User: A phenylalanine sits among histidines and basic residues on a mostly helical patch of the DUF465 domain-containing protein from Rhodobacterales. What does an antibody Fv need to bind there?

Target: MWRTLPMAEMMHEIADDFPEFADKLTTMREADTGFAEKLAEYDLLNKKVIEAETREKPTHHFREEALKKKRALLKDEIYTVLSA

Starting Fv: VH: QVQLVQSGAEVKKPGSSVKVSCKASGYFSDLDLYSWVRQAPGQGLEWMGRIIPMLGTANYAQKFQGRVTITADKSTSTAYMELSSLRSEDTAVYYCARANWGSSSDAAFDYWGQGTTVTVSS VL: QSVLTQPPSASGTPGQRVTISCSGSSSNFGQSDFNWYQQLPGTAPKLLIYDNNKRPRGVPDRFSGSKSGTSASLAISGLQSEDEADYYCAADDDSSDTVVFGGGIKLTVL

Backbone model:
């Protein structure tokens, strides 16, 4: 269990955004390097948004707005791949 | 492997404007921050402002507010800086510089353009 | 109107370790990470240290950085003649969402 928790923890956060595609998300991450890179970018973006919202790092409202907008666009791209 | 290539040197009269371009080649992200930094002869580095191409709006150092306009064209991966009402003290080398969006600092410029010399003389 | 203060010059001999400082007010820089640039004559600045103590790929490990409060230091060990350059610190000004460069320091290698 502990050896799968890091992946399960990250998948839990991403899977909450794509609940109907949990299995496909796991499969495609392993099979498609480009998709895996896109997921890693989404995860980093989400981390940066969380840091900005909690003010753990100084972030101008301007940068926070850009991060949130890009996260929404990337989420739509991921959804398009999963729903194909 | 980002490369920033700037437009060529300019000679200008006082009171005029200059517009300098900075084209990114290789990897480009519209979340990266593109800053303009100038250096007068024998002087230090002076930050002028930045843009995040994703938003298309910029923020500026107080000293340049009202005289500088920074824009970006995402389709050509090019940032622009226009400085108006030029004076002799605006004679400097003008650099564009990029900060990666994943860095914890907006002041970590990992790629710099070659610089554009702007000379303001009567 | 915030300022990052650097001494105007420093010197050392080959093989020596030198330390270059940079400081600012806590109200403007207390939460900021510091970055360091080397500028050789006639060239664009080059990033040496980012986020206080990290080295970009290709920067020798004899360059190191540290931060204590709102003071930052760049250390150069095993000083070489090609290290003769101007060195700048830079940080975000937390109060104005701008970037500030230090005044720069000329390092002479004798």
């Amino acid at each position: 269990m502990w050896r799968t928790l890091p992946m399960a923890e990250m998948m839990h956060e991403i899977a909450d955004d794509f609940p109907e595609f949990a299995d496909k998300l796991t499969t495609m991450r392993e099979a498609d390097t480009g998709f895996a890179e896109k997921l890693a970018e989404y995860d980093l973006l989400n981390k940066k948004v969380i840091e900005a919202e909690t003010r753990e790092k100084p972030t101008h409202h301007f940068r926070e707005e850009a991060l949130k907008k890009k996260r929404a666009l990337l989420k739509d791209e991921i959804y398009t791949v999963l729903s194909a | 492997q980002v490369q920033l290539v700037q437009s060529g040197a300019e000679v200008k009269k006082p009171g005029s404007s200059v517009k300098v371009s900075c084209k990114a080649s290789g990897y480009f992200s519209d979340l990266d921050l593109y800053s303009w930094v100038r250096q007068a002869p024998g002087q230090g580095l002076e930050w002028m402002g930045r843009i995040i191409p994703m938003l298309g709006t910029a923020n500026y150092a107080q000293k340049f507010q009202g005289r500088v306009t920074i824009t970006a064209d995402k389709s050509t991966s090019t940032a622009y800086m226009e400085l108006s009402s030029l004076r002799s003290e605006d004679t400097a080398v003008y650099y564009c510089a990029r900060a990666n969006w994943g860095s914890s600092s907006d002041a970590a410029f990992d790629y710099w353009g070659q610089g554009t010399t702007v000379t303001v003389s009567s | 109107q915030s300022v990052l203060t650097q001494p105007p010059s420093a010197s050392g001999t080959p093989g020596q370790r030198v330390t270059i400082s940079c400081s600012g007010s806590s109200s403007n820089f207390g939460q900021s990470d510091f970055n360091w640039y080397q500028q050789l004559p006639g060239t664009a600045p080059k990033l040496l240290i980012y986020d206080n103590n990290k080295r970009p790929r290709g920067v020798p490990d004899r360059f190191s950085g540290s931060k204590s409060g709102t003071s930052a230091s760049l250390a150069i060990s095993g000083l070489q003649s090609e290290d003769e350059a101007d060195y700048y610190c830079a940080a975000d000004d937390d109060s104005s969402d701008t970037v500030v460069f230090g005044g720069g320091i000329k390092l002479t290698v004798l």

Reply: The structures and binding outcomes here all come from prediction, not measurement. Binder residues are marked VH or VL and numbered sequentially along each chain; the others are the target's. That phenylalanine, F62, initially meets VH I52 and VH L55, while VH W101 lies against E41, L44, L45, K48 and L67.

User: How does VH D30E/L31Q/S104Y with VL Q31Y fare?

Reply: VH D30 forms a salt bridge with K70, and VH L31 contacts L45, A66, L67 and K70. VH S104 grazes K48, as VL Q31 does P58. The mutant is a poorer predicted binder than the start. It has no reliable pose, though a polar glutamine may suit the leucine's hydrophobic surroundings badly.

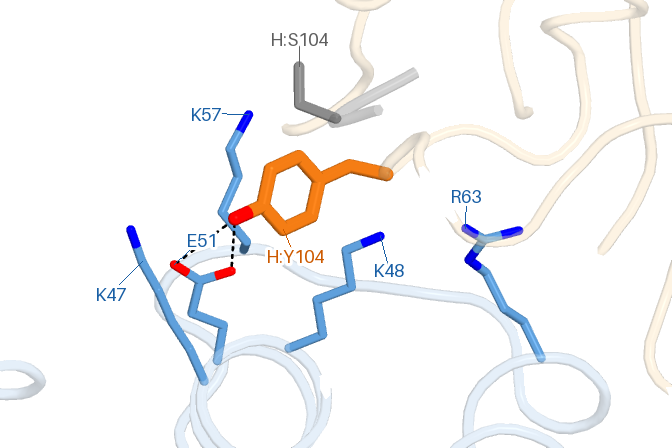
VH S104Y near target K48, E51 and R63, with the old side chain gray, the new one orange and target residues blue. The close-ups each come from a single predicted structure, whose polar contacts are dashed; the text goes by what most predictions agree on, which may be fewer bonds.

User: What about VL D94E?

Reply: The aspartate just brushes P58. Predicted binding is essentially unchanged. Glutamate finds no lasting contact, suggesting a peripheral position.

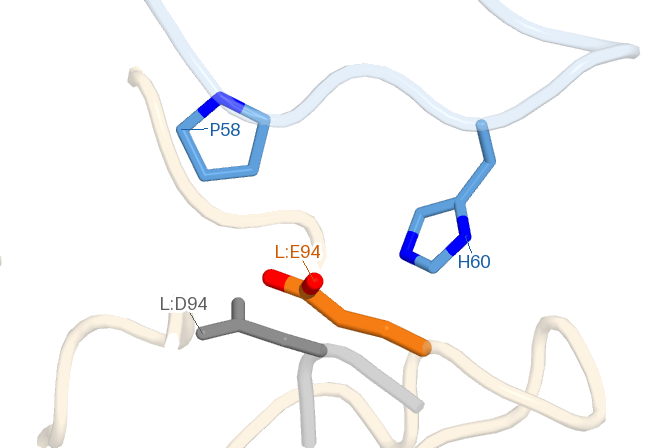
VL D94E beside target P58 and H60.

User: And VH L55H/N100F/S104M with VL D97P?

Reply: VH L55 rests on F62, E65 and A66. VH N100 and VH S104 skim R63 and K48 respectively, and VL D97 has no regular partner. This mutant underperforms in silico. Its placement is too uncertain to reveal a cause.

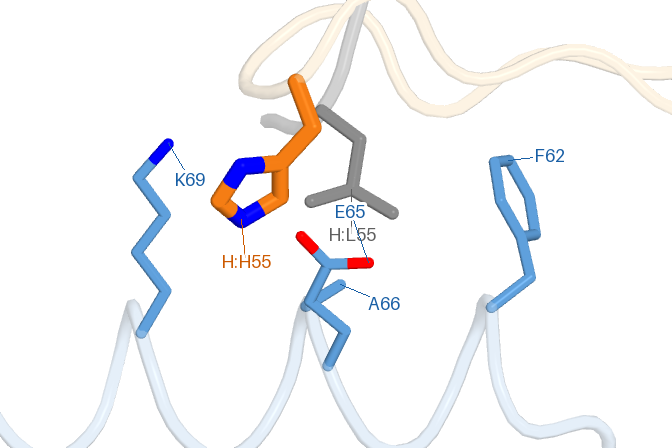
VH L55H laid onto the earlier design's pose, near target F62, E65 and A66.

User: What does VH D106N do?

Reply: It removes a CDR-H3 salt bridge with R63. Predicted binding is improved, making this the running best. Asparagine hydrogen-bonds to H60 and R63 and lies against F62, which may more than repay the lost charge in this setting.

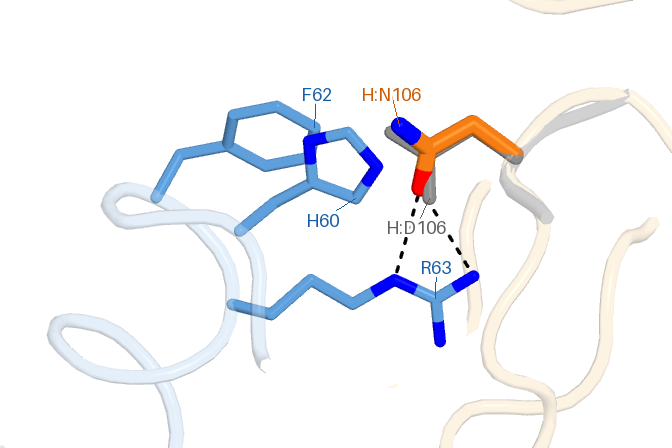
VH D106N near target H60, F62 and R63, with the old binder laid onto the new pose.

User: From there, what about VH M54Q/N106Q with VL D92S/D97V?

Reply: VH M54 contacts K69, K70 and L73, and VH N106 has the bonds just described. VL D92 grazes H60, and VL D97 now touches F62. Predicted binding is sharply reduced, and no dependable pose emerges. Losing methionine's nonpolar packing could contribute, but the four changes cannot be separated.

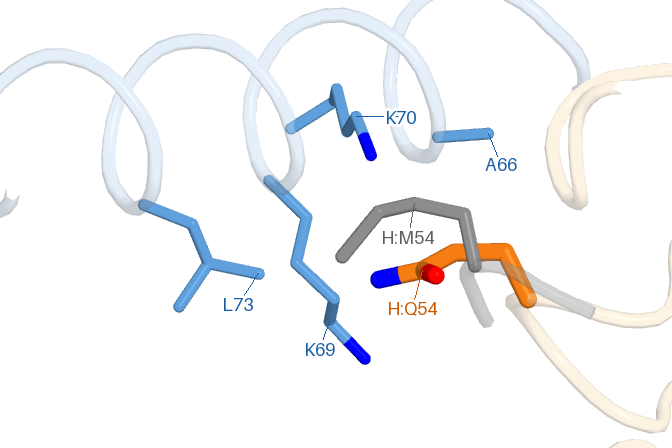
VH M54Q beside target K69, K70 and L73.

User: And VH L55H alone?

Reply: The leucine covers F62, E65 and A66. Replacing it is predicted to be deleterious. Histidine keeps those neighbours and adds a hydrogen bond to E65, but VH S105 loses a backbone hydrogen bond with R63. The patch probably prefers an aliphatic side chain to a polar ring.

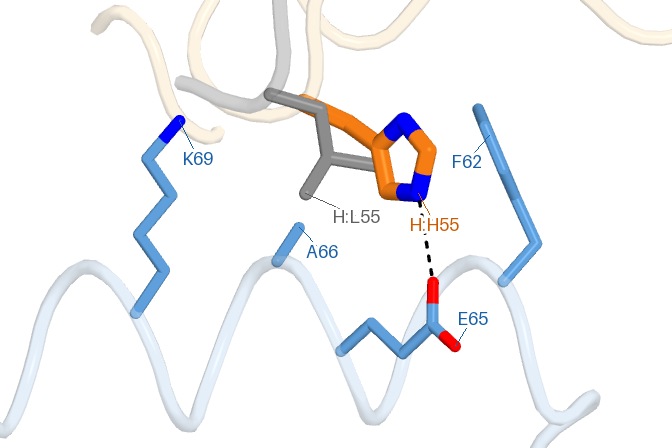
VH L55H against target F62, E65 and A66.

User: What happens with VH L33A?

Reply: This CDR-H1 leucine leans on R63. The mutant is a poorer predicted binder. Alanine makes no consistent contact, so it may leave a gap here.

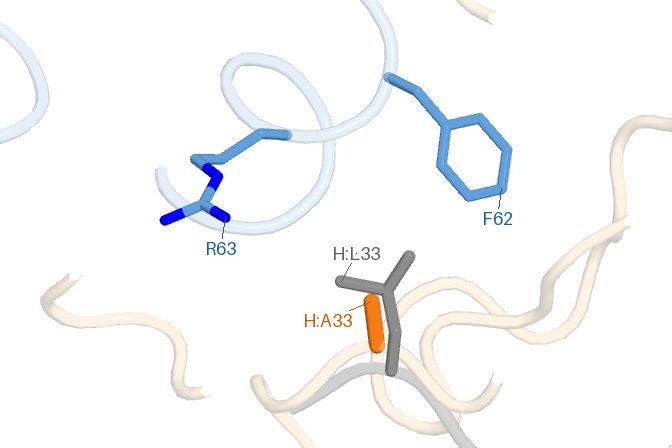
VH L33A near target F62 and R63.

User: How about VH D30Y/W101F/G102A/S103G?

Reply: VH D30 pairs with K70, and VH W101 covers L44, L45, K48 and L67. VH W101 and VH S103 make backbone hydrogen bonds with R63, which VH G102 brushes. The mutant underperforms badly in silico and cannot be placed reliably. A smaller ring, a lost charge and altered loop flexibility are all possible causes.

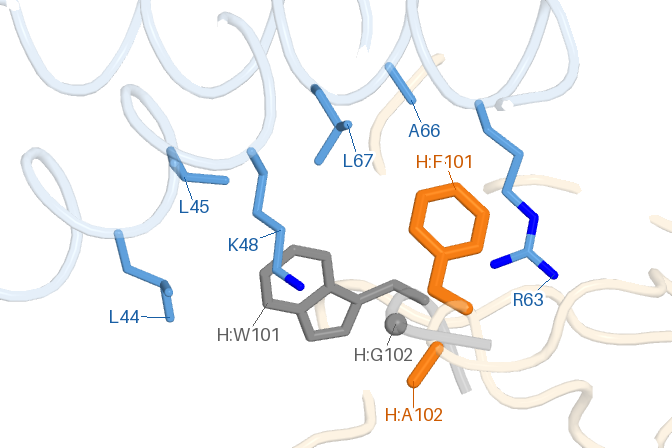
VH W101F/G102A laid onto the earlier design's pose, near target L44, L45, K48 and L67.

User: And VH S105N?

Reply: The serine has a backbone hydrogen bond with R63. The change is predicted to be neutral and is not kept. Asparagine only grazes R63, and VH W101 loses its backbone bond there, so these bonds seem dispensable.

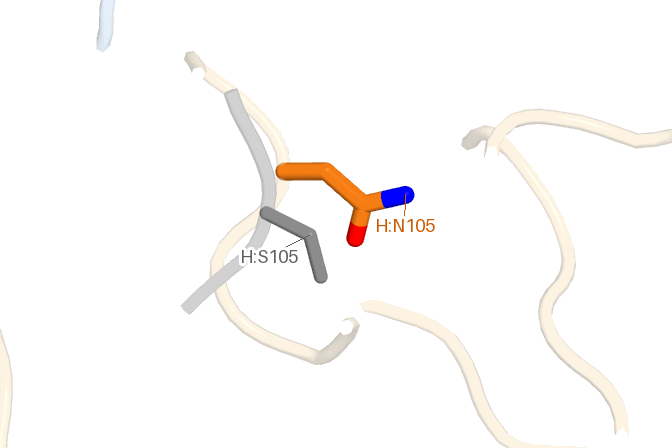
VH S105N, with no target residue close enough to draw.

User: What about VH L31I/R50T/N106D with VL Q31D?

Reply: VH L31 contacts A66, L67 and K70, VH R50 touches F62, and VH N106 engages H60, F62 and R63. VL Q31 has no stable partner. The mutant outperforms the running best in silico and replaces it.

VH I31 keeps A66 and K70, VH T50 keeps F62, and VL D31 reaches P58. VH D106 regains the R63 salt bridge while bonding to H60. Elsewhere, VH L55 gains K69, VH N59 gains F62, VH W101 trades K48 for E41, and VH M54 leaves L73. A more negative binder may suit this basic site, but no single change earns the credit, especially as asparagine was favored at VH 106 earlier.

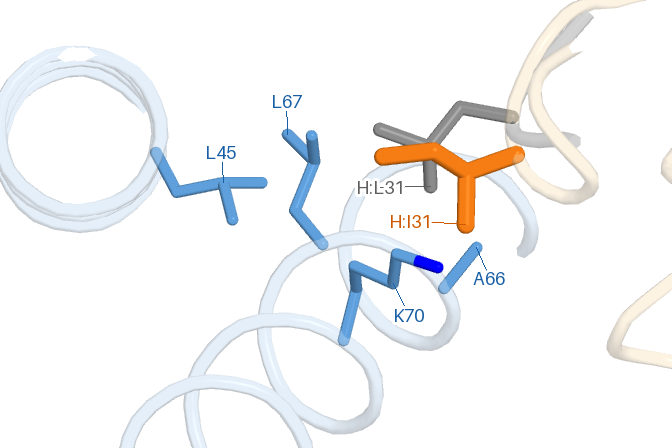
VH L31I near target A66, L67 and K70.

User: On that background, how does VH D30M/I52Y/G102E with VL D33Y do?

Reply: VH D30 and VL D33 form salt bridges with K70 and K57 respectively. VH I52 contacts F62, R63 and A66, and VH G102 has a backbone bond with K48. Predicted binding is reduced. Both bridges vanish and VH Y52 retains only F62. Those losses may outweigh new contacts, including VH E102 with L44 and VL Y33 with E51 and R55.

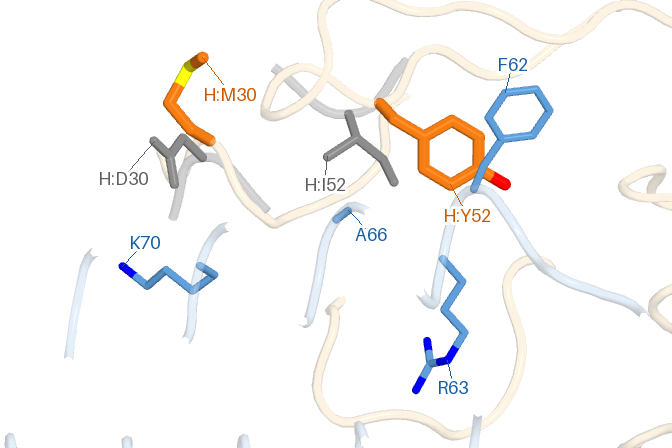
VH D30M/I52Y near target F62, A66 and K70.

User: What does VH L33A do in this setting?

Reply: The leucine now rests on F62. This time the mutant is a better predicted binder and becomes the running best. Alanine scarcely reaches R63, but VH I31 gains a backbone bond there, while VH W101 and VH S103 give up bonds with R63 and engage K48. The smaller residue may let the loops resettle, apparently a benefit only alongside the changes carried forward since its earlier test.

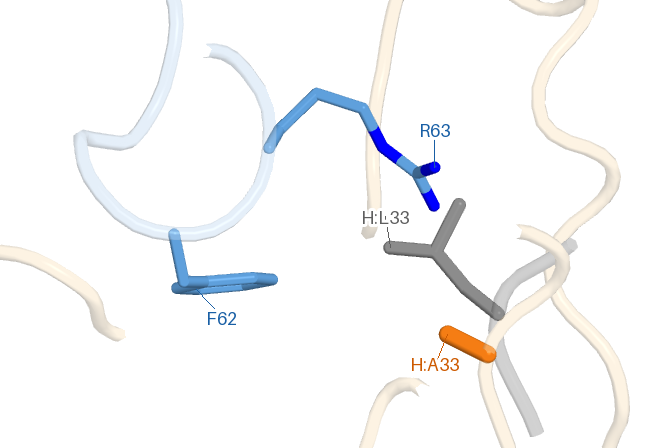
VH L33A beside target F62 and R63.

User: And VH L55I?

Reply: The leucine spans F62, E65, A66 and K69. Predicted binding is about the same, so leucine stays. Isoleucine touches only E65 and A66, but its similar size and hydrophobicity seem sufficient.

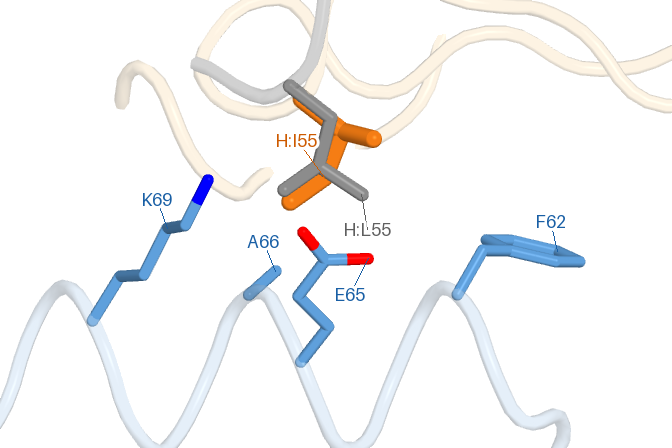
VH L55I near target F62, E65, A66 and K69.

User: What about VH I52V/M54L/L55V with VL D92E?

Reply: The three CDR-H2 residues together cover F62, R63, E65, A66, K69 and K70, while VL D92 contacts H60. This is a much poorer predicted binder. VH V52 keeps only F62 and VH V55 only A66, although VH L54 adds L73. VL E92 merely skims T59 and H60. The valines may be too short to cover the helix, though neither is tested alone.

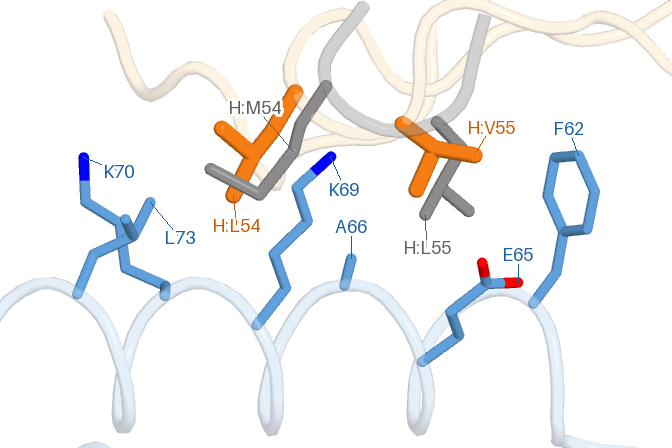
VH M54L/L55V along target F62, A66, K69 and L73.

User: How does VL D97S fare?

Reply: This CDR-L3 aspartate now lies against H60, H61 and F62 and hydrogen-bonds to the H61 backbone. The change is predicted to be strongly deleterious. Serine retains only H60, while VH D106 loses F62 and VL D94 loses P58. The carboxylate probably anchors the start of this helix, where backbone amides tend to be exposed.

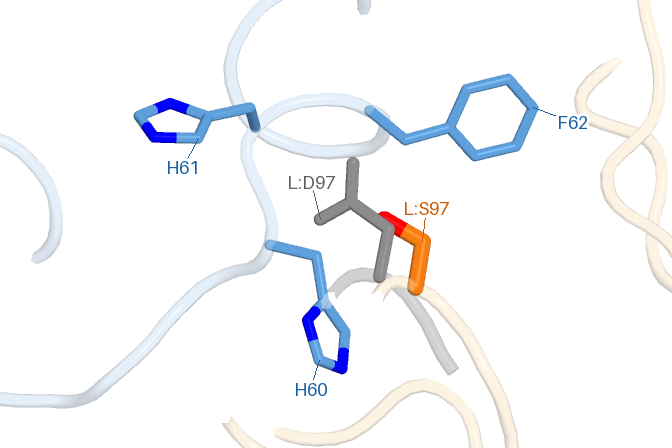
VL D97S beside target H60, H61 and F62.

User: And VH A33Q?

Reply: The alanine makes only glancing contact with R63. Predicted binding is reduced. Glutamine touches it no more firmly, and although VH W101 regains its R63 bond, VH I31 and VH S103 lose their backbone bonds with R63 and K48. Added bulk may partly undo the loops' resettling.

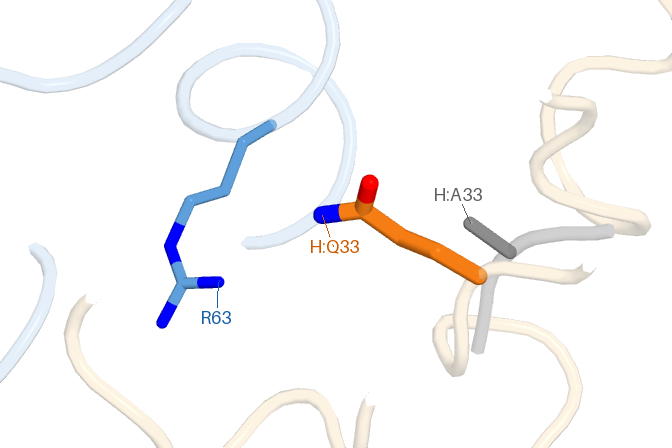
VH A33Q near target R63.

User: What about VL D97W?

Reply: It replaces the aspartate that holds H60, H61 and F62. The mutant underperforms in silico. Tryptophan contacts H60 and F62, with a backbone bond to H60, but misses H61. As with serine, the lost H61 bond is a likely cause, perhaps partly offset by the ring's packing.

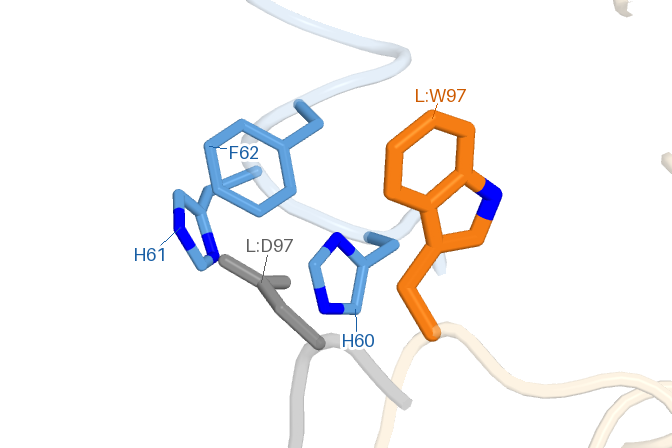
VL D97W beside target H60, H61 and F62.

User: Which design ranks highest overall?

Reply: The one carrying VH L31I/L33A/R50T and VL Q31D, with VH 106 back at aspartate. It is a far better predicted binder than the start, and its modelled interface is moderately confident.

Its sequence: VH: QVQLVQSGAEVKKPGSSVKVSCKASGYFSDIDAYSWVRQAPGQGLEWMGTIIPMLGTANYAQKFQGRVTITADKSTSTAYMELSSLRSEDTAVYYCARANWGSSSDAAFDYWGQGTTVTVSS VL: QSVLTQPPSASGTPGQRVTISCSGSSSNFGDSDFNWYQQLPGTAPKLLIYDNNKRPRGVPDRFSGSKSGTSASLAISGLQSEDEADYYCAADDDSSDTVVFGGGIKLTVL

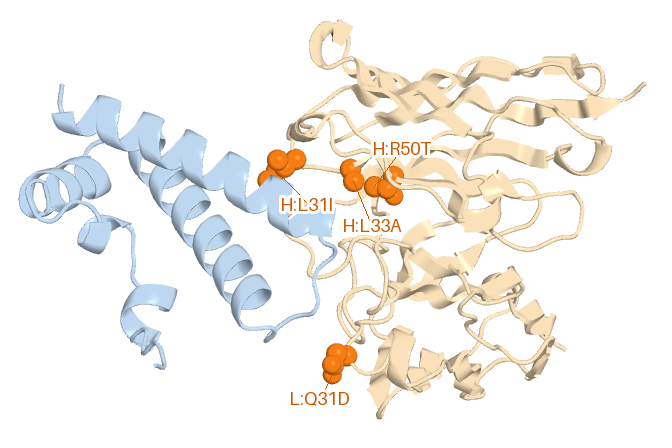
The whole final complex, with the target pale blue, the binder pale orange and side chains that differ from the start as orange spheres.

User: So what does this target want from a binder?

Reply: The predictions favor a hydrophobic centre ringed by acidic residues. VH I31, VH I52, VH M54 and leucine or isoleucine at VH 55 cover the helix from F62 to K70, and the large ring of VH W101 lies across L44, L45 and L67. Aspartate at VL 97 holds the H61 backbone and has the clearest support from single changes. VH D30 pairs with K70 and VH D106 with R63, though asparagine can also serve at VH 106.

They disfavor serine or tryptophan at VL 97, histidine at VH 55 and, from combined changes only, shorter CDR-H2 side chains or replacing VH D30 and VH W101. VH 33 depends on context: leucine is preferred in the earlier background and alanine in the later one, so its size is best judged together with its neighbours.